A minibinder on the surface of a GXWXG protein

The surface covered by the binder was made of short helices, strands and loops of a GXWXG protein from Actinomycetes. It mixed aliphatic and aromatic side chains with polar and charged ones. A 68-residue minibinder met it mainly with its second strand and its helix.

Target sequence: MEYEKAQLRFSELREEPDDVSAEELDEIWAALPTVRVEEIIGQWRGDVFNTGHTLNDQLRLIKWHGKTFVSPKEAKPLVCRDKSGQLYSNTALGKGEASLWMVEFRGETTATMVYDGQPIFDHFKKVDENTLFGIMNGKHIHDEGPFVYFALDRE

Starting binder: MSDDDFTATMTIRISRNAKGKLTVRLEDLTIPDDVSLEQYEAAIVHLFDLFQPVVDLVREINRREAER

In silico complex, binder last:
Amino acid sequence: MEYEKAQLRFSELREEPDDVSAEELDEIWAALPTVRVEEIIGQWRGDVFNTGHTLNDQLRLIKWHGKTFVSPKEAKPLVCRDKSGQLYSNTALGKGEASLWMVEFRGETTATMVYDGQPIFDHFKKVDENTLFGIMNGKHIHDEGPFVYFALDRE
Amino acid sequence: MSDDDFTATMTIRISRNAKGKLTVRLEDLTIPDDVSLEQYEAAIVHLFDLFQPVVDLVREINRREAER
């Protein structure tokens, strides 16, 4: 799949209300360039692809807004809205916060967010300068099915 | 008194999809508006911990039915 087609399919699949194929997402992932840690610093609004993973309901119910990457040693994976609509970093559900590393995944070295207190890793690739594609990996993440797939838009 | 006492609820839907497989959704979660952020976060963690065994059971039933 060519890079420009992968970008188009990524955008189309974000709008699909259900039944998004993990296999097609993996084809898109393979067609995207890797990204370095310094390229992803900033504030990002997130949403998940509707592959049917139960984590989607949980993220909606905690009002997950996105992720904020302050520096390689200060990454906030679960920026949520509280009852008053104010943004905060949820460290209870995430069991701490996270850090950023260059890690090999699927034969490619790319920016990866590692949770401080859980065996969970979010790998990123660049869709464009303001858009990342993320895959949540980890010791137990795909015991029960495919990975969790998500998108980040730079704010 | 029961100053720290509050009620939190969640709604779980289990249904069969068009392919005959059981699906599980966490439809709703209610926590009182007047609890602290710390209490809100603790309630979320506990409710999601209670949700996971339901997910596991549904997956096991689907696995067993697929083997028939």

All structures and effects described here were computed, not measured. Each variant was made from the parent sequence, the best design up to that point, and compared with it. Substitutions were always in the binder.

The first variant changed valine 45 to histidine and valine 55 to glutamine. In the helix, Val45 had rested against the target's Ala92 and Leu93, and Val55 against its Thr54. The predicted result was much poorer binding. No reliable complex emerged. Larger, polar side chains may have fitted these sites badly, though neither was tested alone.

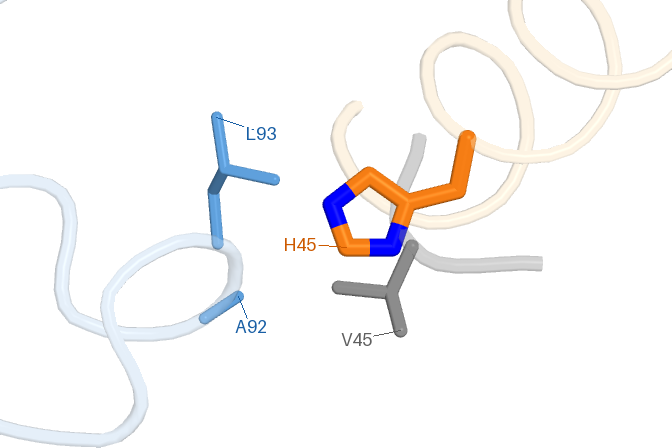
Valine 45 to histidine beside target Ala92 and Leu93, with the old side chain gray, the new one orange and target residues blue. Dashes in these pictures mark polar contacts in a single prediction; the description keeps to bonds found in a majority of the models.

Arginine 25 to isoleucine was paired with glutamate 41 to isoleucine. Arg25, on the second strand, had formed a salt bridge with target Asp57, while Glu41, in the helix, had touched target Ala92. Calculations indicated that the pair strongly disfavored complex formation. The binder found no dependable placement, perhaps for want of the salt bridge.

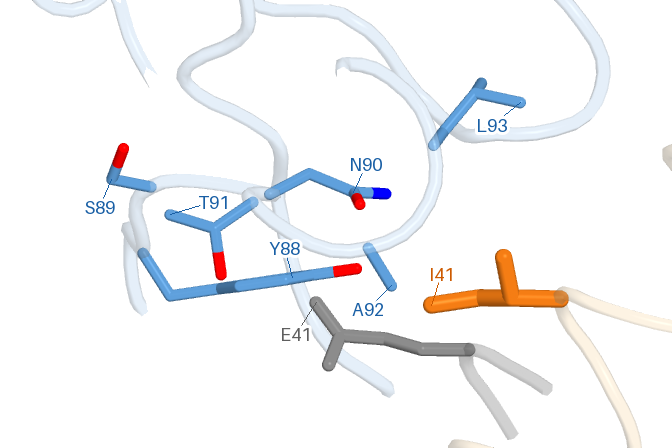
Glutamate 41 to isoleucine beside target residues Tyr88 to Leu93.

Isoleucine 44 to glutamine altered a helix residue that had only grazed target Ile62. Against the parent sequence, this variant lost on predicted affinity. Gln44 made a hydrogen bond to target Asn90, and binder Asp33 reached target Lys83, so the contacts did not explain the loss.

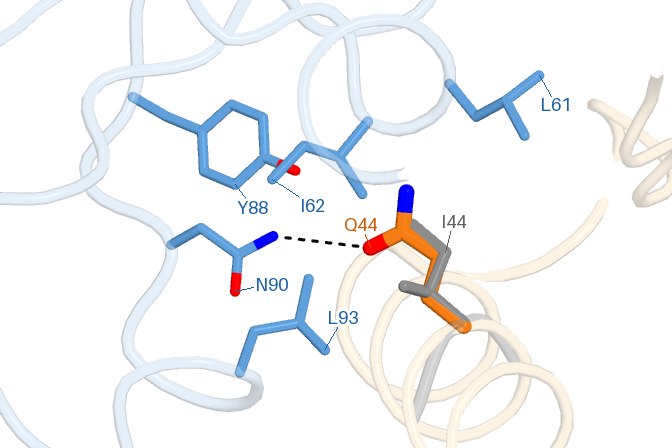
Isoleucine 44 to glutamine near target Ile62, Asn90 and Leu93.

Another variant combined leucine 26 to phenylalanine, aspartate 33 to serine and valine 45 to threonine. Leu26, on the second strand, had lain against target Asp57 and Leu61, with backbone hydrogen bonds to Asp57 and Arg60. Asp33, in a loop, had brushed target Lys83, and Val45 had covered target Ala92 and Leu93. Modelled binding was far poorer. Ser33 gained a backbone hydrogen bond to Lys83, but Phe26 lost Arg60 and Leu61, Thr45 scarcely reached its partners, and binder Phe48 left Leu93. Looser nonpolar packing was a plausible cause.

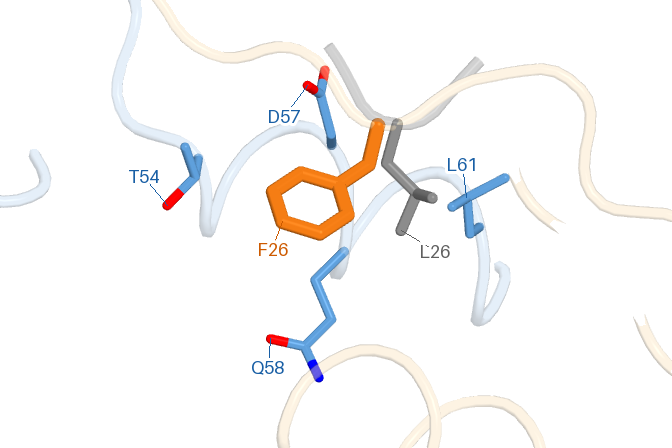
Leucine 26 to phenylalanine among target Thr54, Asp57, Gln58 and Leu61.

Arginine 25 to asparagine and leucine 26 to tryptophan replaced the two strand residues that met target Asp57. The calculations weighed heavily against this complex, and no credible arrangement was found. Asparagine could not form a salt bridge, and tryptophan may have been too bulky.

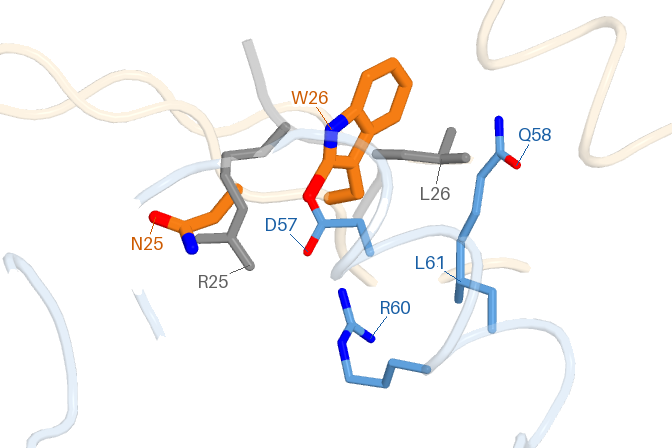
Arginine 25 to asparagine and leucine 26 to tryptophan near target Asp57, Arg60 and Leu61.

Leucine 26 to glutamate came with isoleucine 31 to phenylalanine and arginine 59 to leucine. Leu26 had adjoined target Asp57 and Leu61, Ile31 in a loop had no lasting partner, and Arg59 in the helix had paired with target Glu144. The variant fell far behind its parent in predicted affinity. Its position on the target was unresolved. A carboxylate beside Asp57 could have been repelled, although the three effects were inseparable.

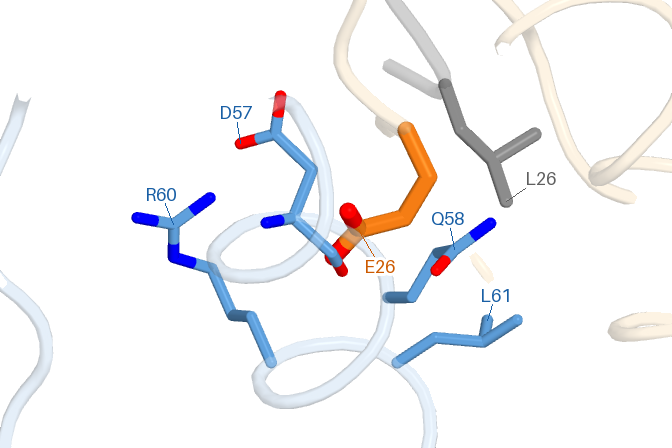
Leucine 26 to glutamate near target Asp57, Gln58, Arg60 and Leu61.

Arginine 25 to isoleucine was then made alone, at the salt bridge to target Asp57. The prediction was much weaker binding. Again no reliable complex formed, so this substitution was enough to account for the earlier double isoleucine result. The charge pair probably helped locate the strand, even with the target's like-charged Arg60 nearby.

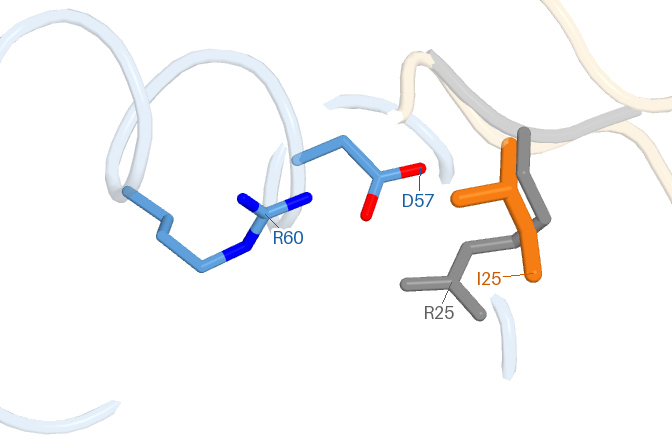
Arginine 25 to isoleucine beside target Asp57 and Arg60.

Aspartate 28 to arginine, leucine 37 to valine and glutamate 41 to threonine were made together. Asp28, on the strand, had skimmed target Leu61, while in the helix Leu37 had leaned on target Tyr88 and Glu41 on Ala92. Complex formation was computed to be strongly disfavored. Val37 kept Tyr88, Thr41 hydrogen-bonded to target Asn90, and Arg28 had no steady partner. The binder shifted and Arg25 lost its salt bridge, which may have outweighed the new contacts.

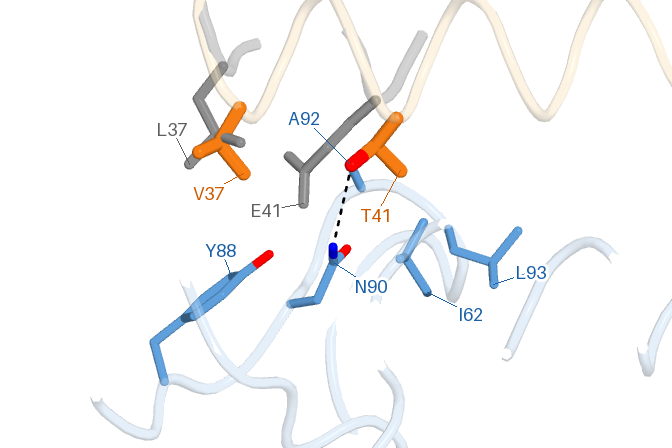
Leucine 37 to valine and glutamate 41 to threonine near target Tyr88, Asn90 and Ala92, with the old binder laid onto the new pose.

The same residues, facing target Leu61, Tyr88 and Ala92, were also changed by aspartate 28 to proline, leucine 37 to tryptophan and glutamate 41 to aspartate. Relative to the parent, expected affinity dropped sharply. No trustworthy structure resulted. Proline lacks a backbone amide hydrogen and could have disrupted the strand, but the other substitutions may have contributed.

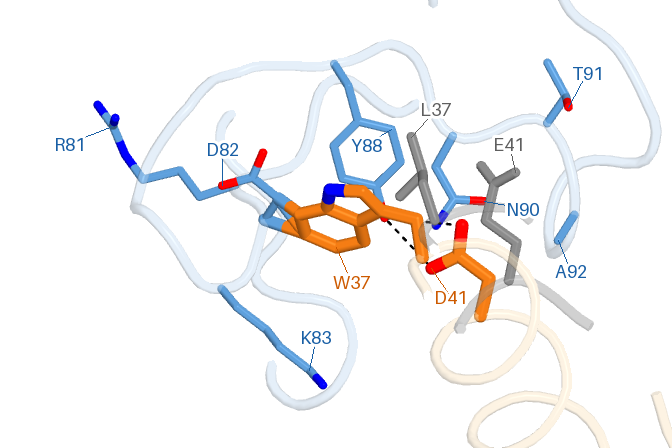
Leucine 37 to tryptophan and glutamate 41 to aspartate near target Lys83, Tyr88 and Ala92.

Phenylalanine 51 to arginine replaced a helix residue that had rested on target Thr54. The predicted outcome was improved binding. Arg51 formed a salt bridge with target Glu144, suggesting that this site suited a long cationic side chain. Binder Val24 and Leu26 now met Thr54, and Phe48 reached target Leu61, although Leu26 lost Arg60 and Leu61. This variant became the parent sequence.

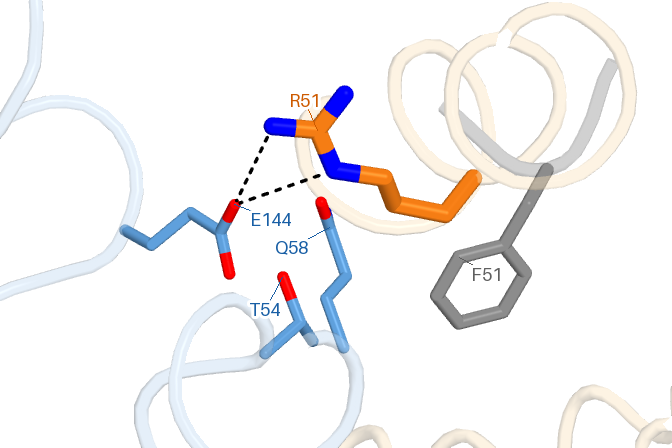
Phenylalanine 51 to arginine near target Thr54, Gln58 and Glu144.

Glutamate 41 to phenylalanine was combined with phenylalanine 48 to alanine and arginine 51 to serine. Glu41 had touched target Ala92, Phe48 had spanned target Gln58, Leu61, Ile62 and Leu93, and Arg51 had paired with Glu144. Calculations indicated a far less favorable complex. The binder shifted, gaining contacts with target Asp18 and Asp19. Phe41 packed broadly, but Ala48 kept only Gln58 and Ser51 had no stable partner. Shortening both probably cost more than the new ring supplied.

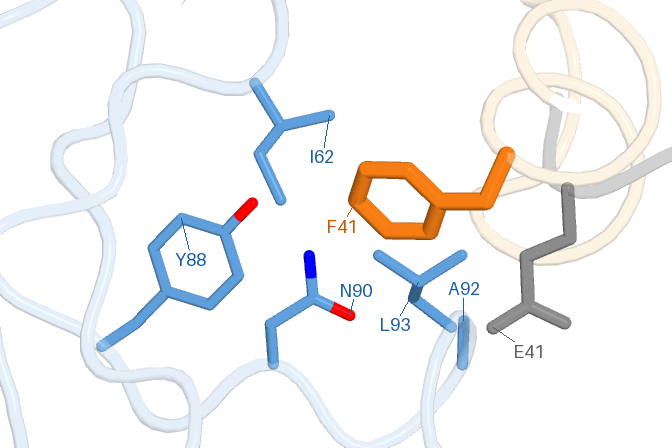
Glutamate 41 to phenylalanine near target Ile62, Asn90, Ala92 and Leu93, with the old binder laid onto the new pose.

Isoleucine 44 to glutamine returned alongside arginine 59 to leucine. In this parent, Ile44 had lain against target Ile62 and Leu93, and Arg59 had hydrogen-bonded to the backbone of target Asp143. The variant won on predicted affinity. Gln44 bonded to target Asn90 while keeping Leu93, Leu59 rested on Asp143, and Arg51 settled against target Thr54 and Leu55. Since Gln44 alone had been unfavorable earlier, the gain might have come from Leu59, from the Arg51 background, or from the combination. Both substitutions were carried forward.

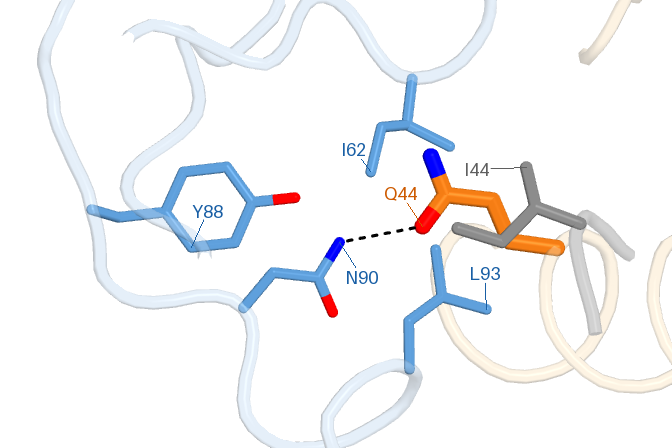
Isoleucine 44 to glutamine near target Ile62, Asn90 and Leu93.

Methionine 10 to leucine, tyrosine 40 to glutamate and glutamate 41 to glutamine followed. Met10, on the first strand, had grazed target Leu61, Tyr40 in the helix had no regular partner, and Glu41 had touched target Ala92. Modelled binding improved. Leu10 stayed marginal and Glu40 just reached target Lys83, whereas Gln41 spread over target Tyr88, Asn90 and Ala92. A neutral amide may have been easier to bury than a carboxylate, but no substitution was isolated. All three entered the parent sequence.

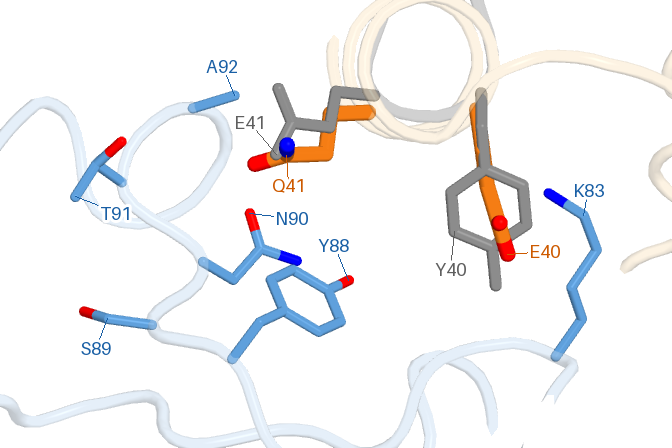
Tyrosine 40 to glutamate and glutamate 41 to glutamine near target Lys83, Tyr88, Asn90 and Ala92.

Valine 45 to methionine and phenylalanine 48 to asparagine altered the helix residues that covered target Ala92, Leu93, Gln58, Leu61 and Ile62. In the calculations, the pair disfavored complex formation. Met45 made only slight contact. Asn48 hydrogen-bonded to Gln58 but lost Leu61 and Ile62, and one polar bond was probably a poor exchange for that nonpolar surface.

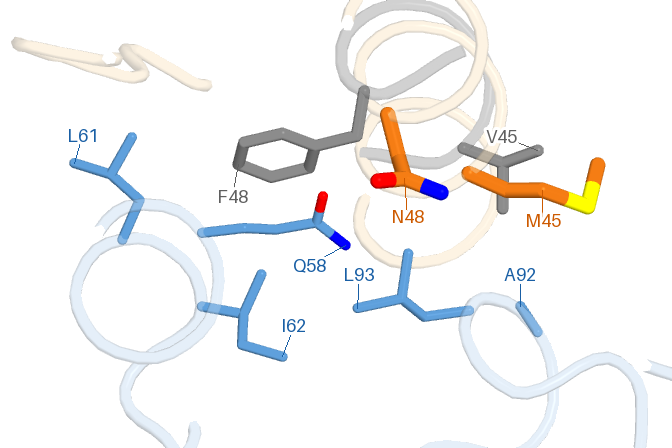
Valine 45 to methionine and phenylalanine 48 to asparagine near target Gln58, Leu61, Ile62, Ala92 and Leu93.

Leucine 29 to methionine accompanied serine 36 to glutamate. Leu29, on the second strand, had rested on target Leu61, and Ser36, in a loop, had brushed target Lys83. The variant trailed its parent in predicted affinity. Met29 kept Leu61, while Glu36 made no steady contact. Elsewhere, Leu26 lost target Gln58 and Arg51 lost its packing against Thr54 and Leu55, suggesting an indirect loosening.

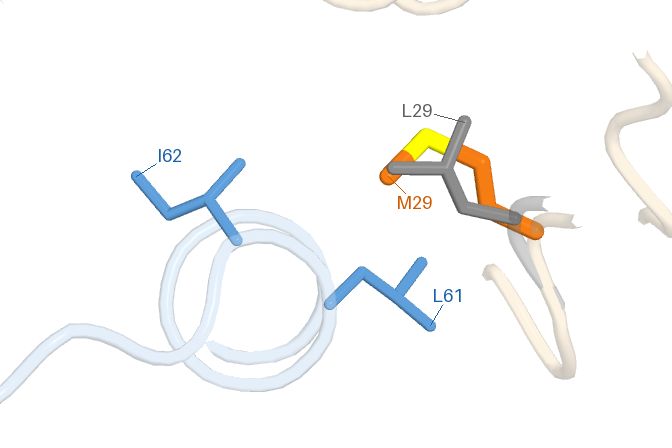
Leucine 29 to methionine beside target Leu61 and Ile62.

Leucine 37 to proline was joined with arginine 51 to methionine. Leu37 had contacted target Tyr88. Arg51 by now had hydrogen bonds to target Thr54 and Gln58 as well as its salt bridge to Glu144. The computed result was much poorer binding. Neither new residue held a target contact, and Gln44 lost its bond to Asn90. Anchors at two separate points on the helix seemed to have gone together.

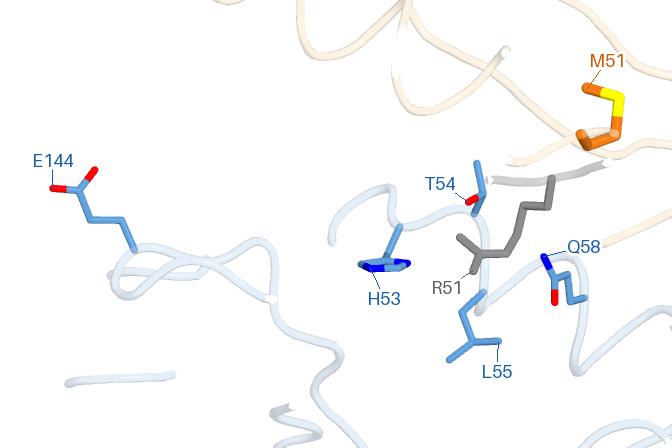
Arginine 51 to methionine near target Thr54, Leu55, Gln58 and Glu144.

Arginine 51 to leucine, made alone, probed the same network with target Thr54, Gln58 and Glu144. Calculations indicated that it disfavored complex formation. Leu51 only skimmed Gln58. As with phenylalanine at this position, a nonpolar side chain apparently could not replace the charge and hydrogen bonds of arginine.

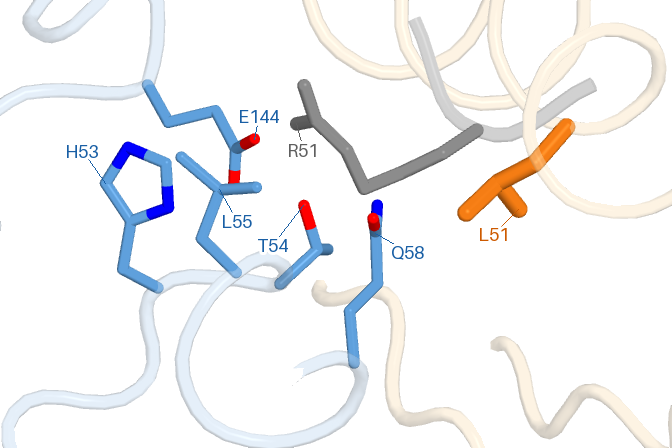
Arginine 51 to leucine near target Thr54, Leu55, Gln58 and Glu144.

Glutamate 27 to leucine changed a strand residue in slight contact with target Leu61. The variant roughly tied with its parent on predicted affinity and was not retained. Leu27 only fringed target Arg60 and Leu61, probably too peripheral for its chemistry to matter.

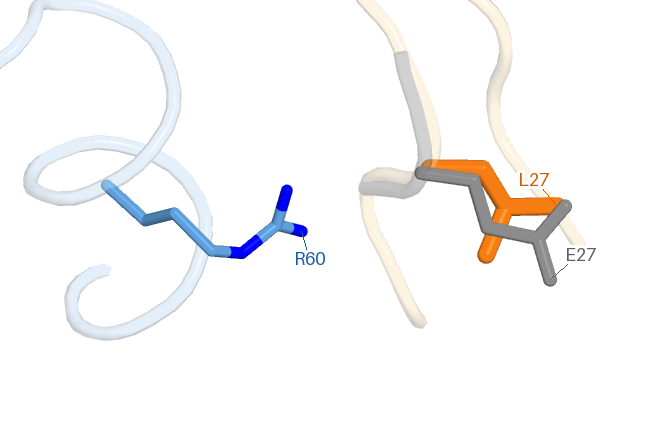
Glutamate 27 to leucine beside target Arg60.

Leucine 37 to phenylalanine and leucine 59 to methionine altered residues resting on target Tyr88 and Asp143, respectively. Predicted binding was essentially unaffected, and the parent was kept. Phe37 retained Tyr88, while Met59 lightly touched Asp143 and Glu144. Gains elsewhere, including a salt bridge from binder Asp49 to target Lys95, may have offset the loss of the bond between Gln44 and target Asn90.

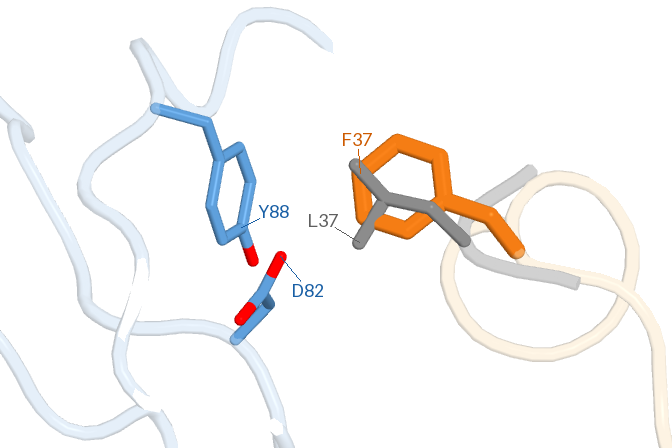
Leucine 37 to phenylalanine beside target Asp82 and Tyr88.

The best design overall carried Leu10, Glu40, Gln41, Gln44, Arg51 and Leu59. It had a confidently modelled interface and was predicted to bind far better than the starting binder.

Final binder: MSDDDFTATLTIRISRNAKGKLTVRLEDLTIPDDVSLEQEQAAQVHLFDLRQPVVDLVLEINRREAER

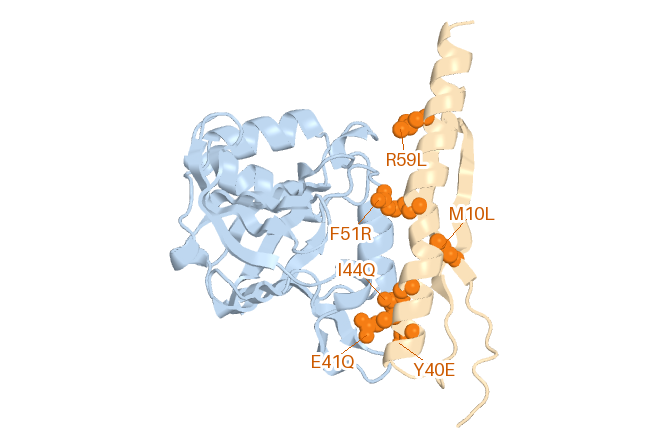
The final complex, with the target pale blue, the binder pale orange and the side chains that differ from the start as orange spheres.

The predictions favored two arginines on the binder, Arg25 paired with target Asp57 and Arg51 reaching target Thr54, Gln58 and Glu144. Single substitutions supported both. They also favored nonpolar cover for target Leu61, Ile62, Ala92 and Leu93, supplied by an aromatic Phe48, a compact Val45 and Leu29, with Leu26 holding the strand against Asp57, although this evidence came from combined substitutions. Leucine or phenylalanine at 37 suited target Tyr88. Glutamines at 41 and 44 fitted around target Asn90, the latter favored only in company with Arg51 and Leu59.

The changes to avoid, on these predictions, were nonpolar replacements for either arginine, small or polar residues at 48 and, less certainly, polar residues at 45, bulky or acidic ones at 26, and proline at 28 or 37. A new hydrogen bond did not by itself make a design better, least of all when an existing salt bridge or nonpolar contact was lost with it.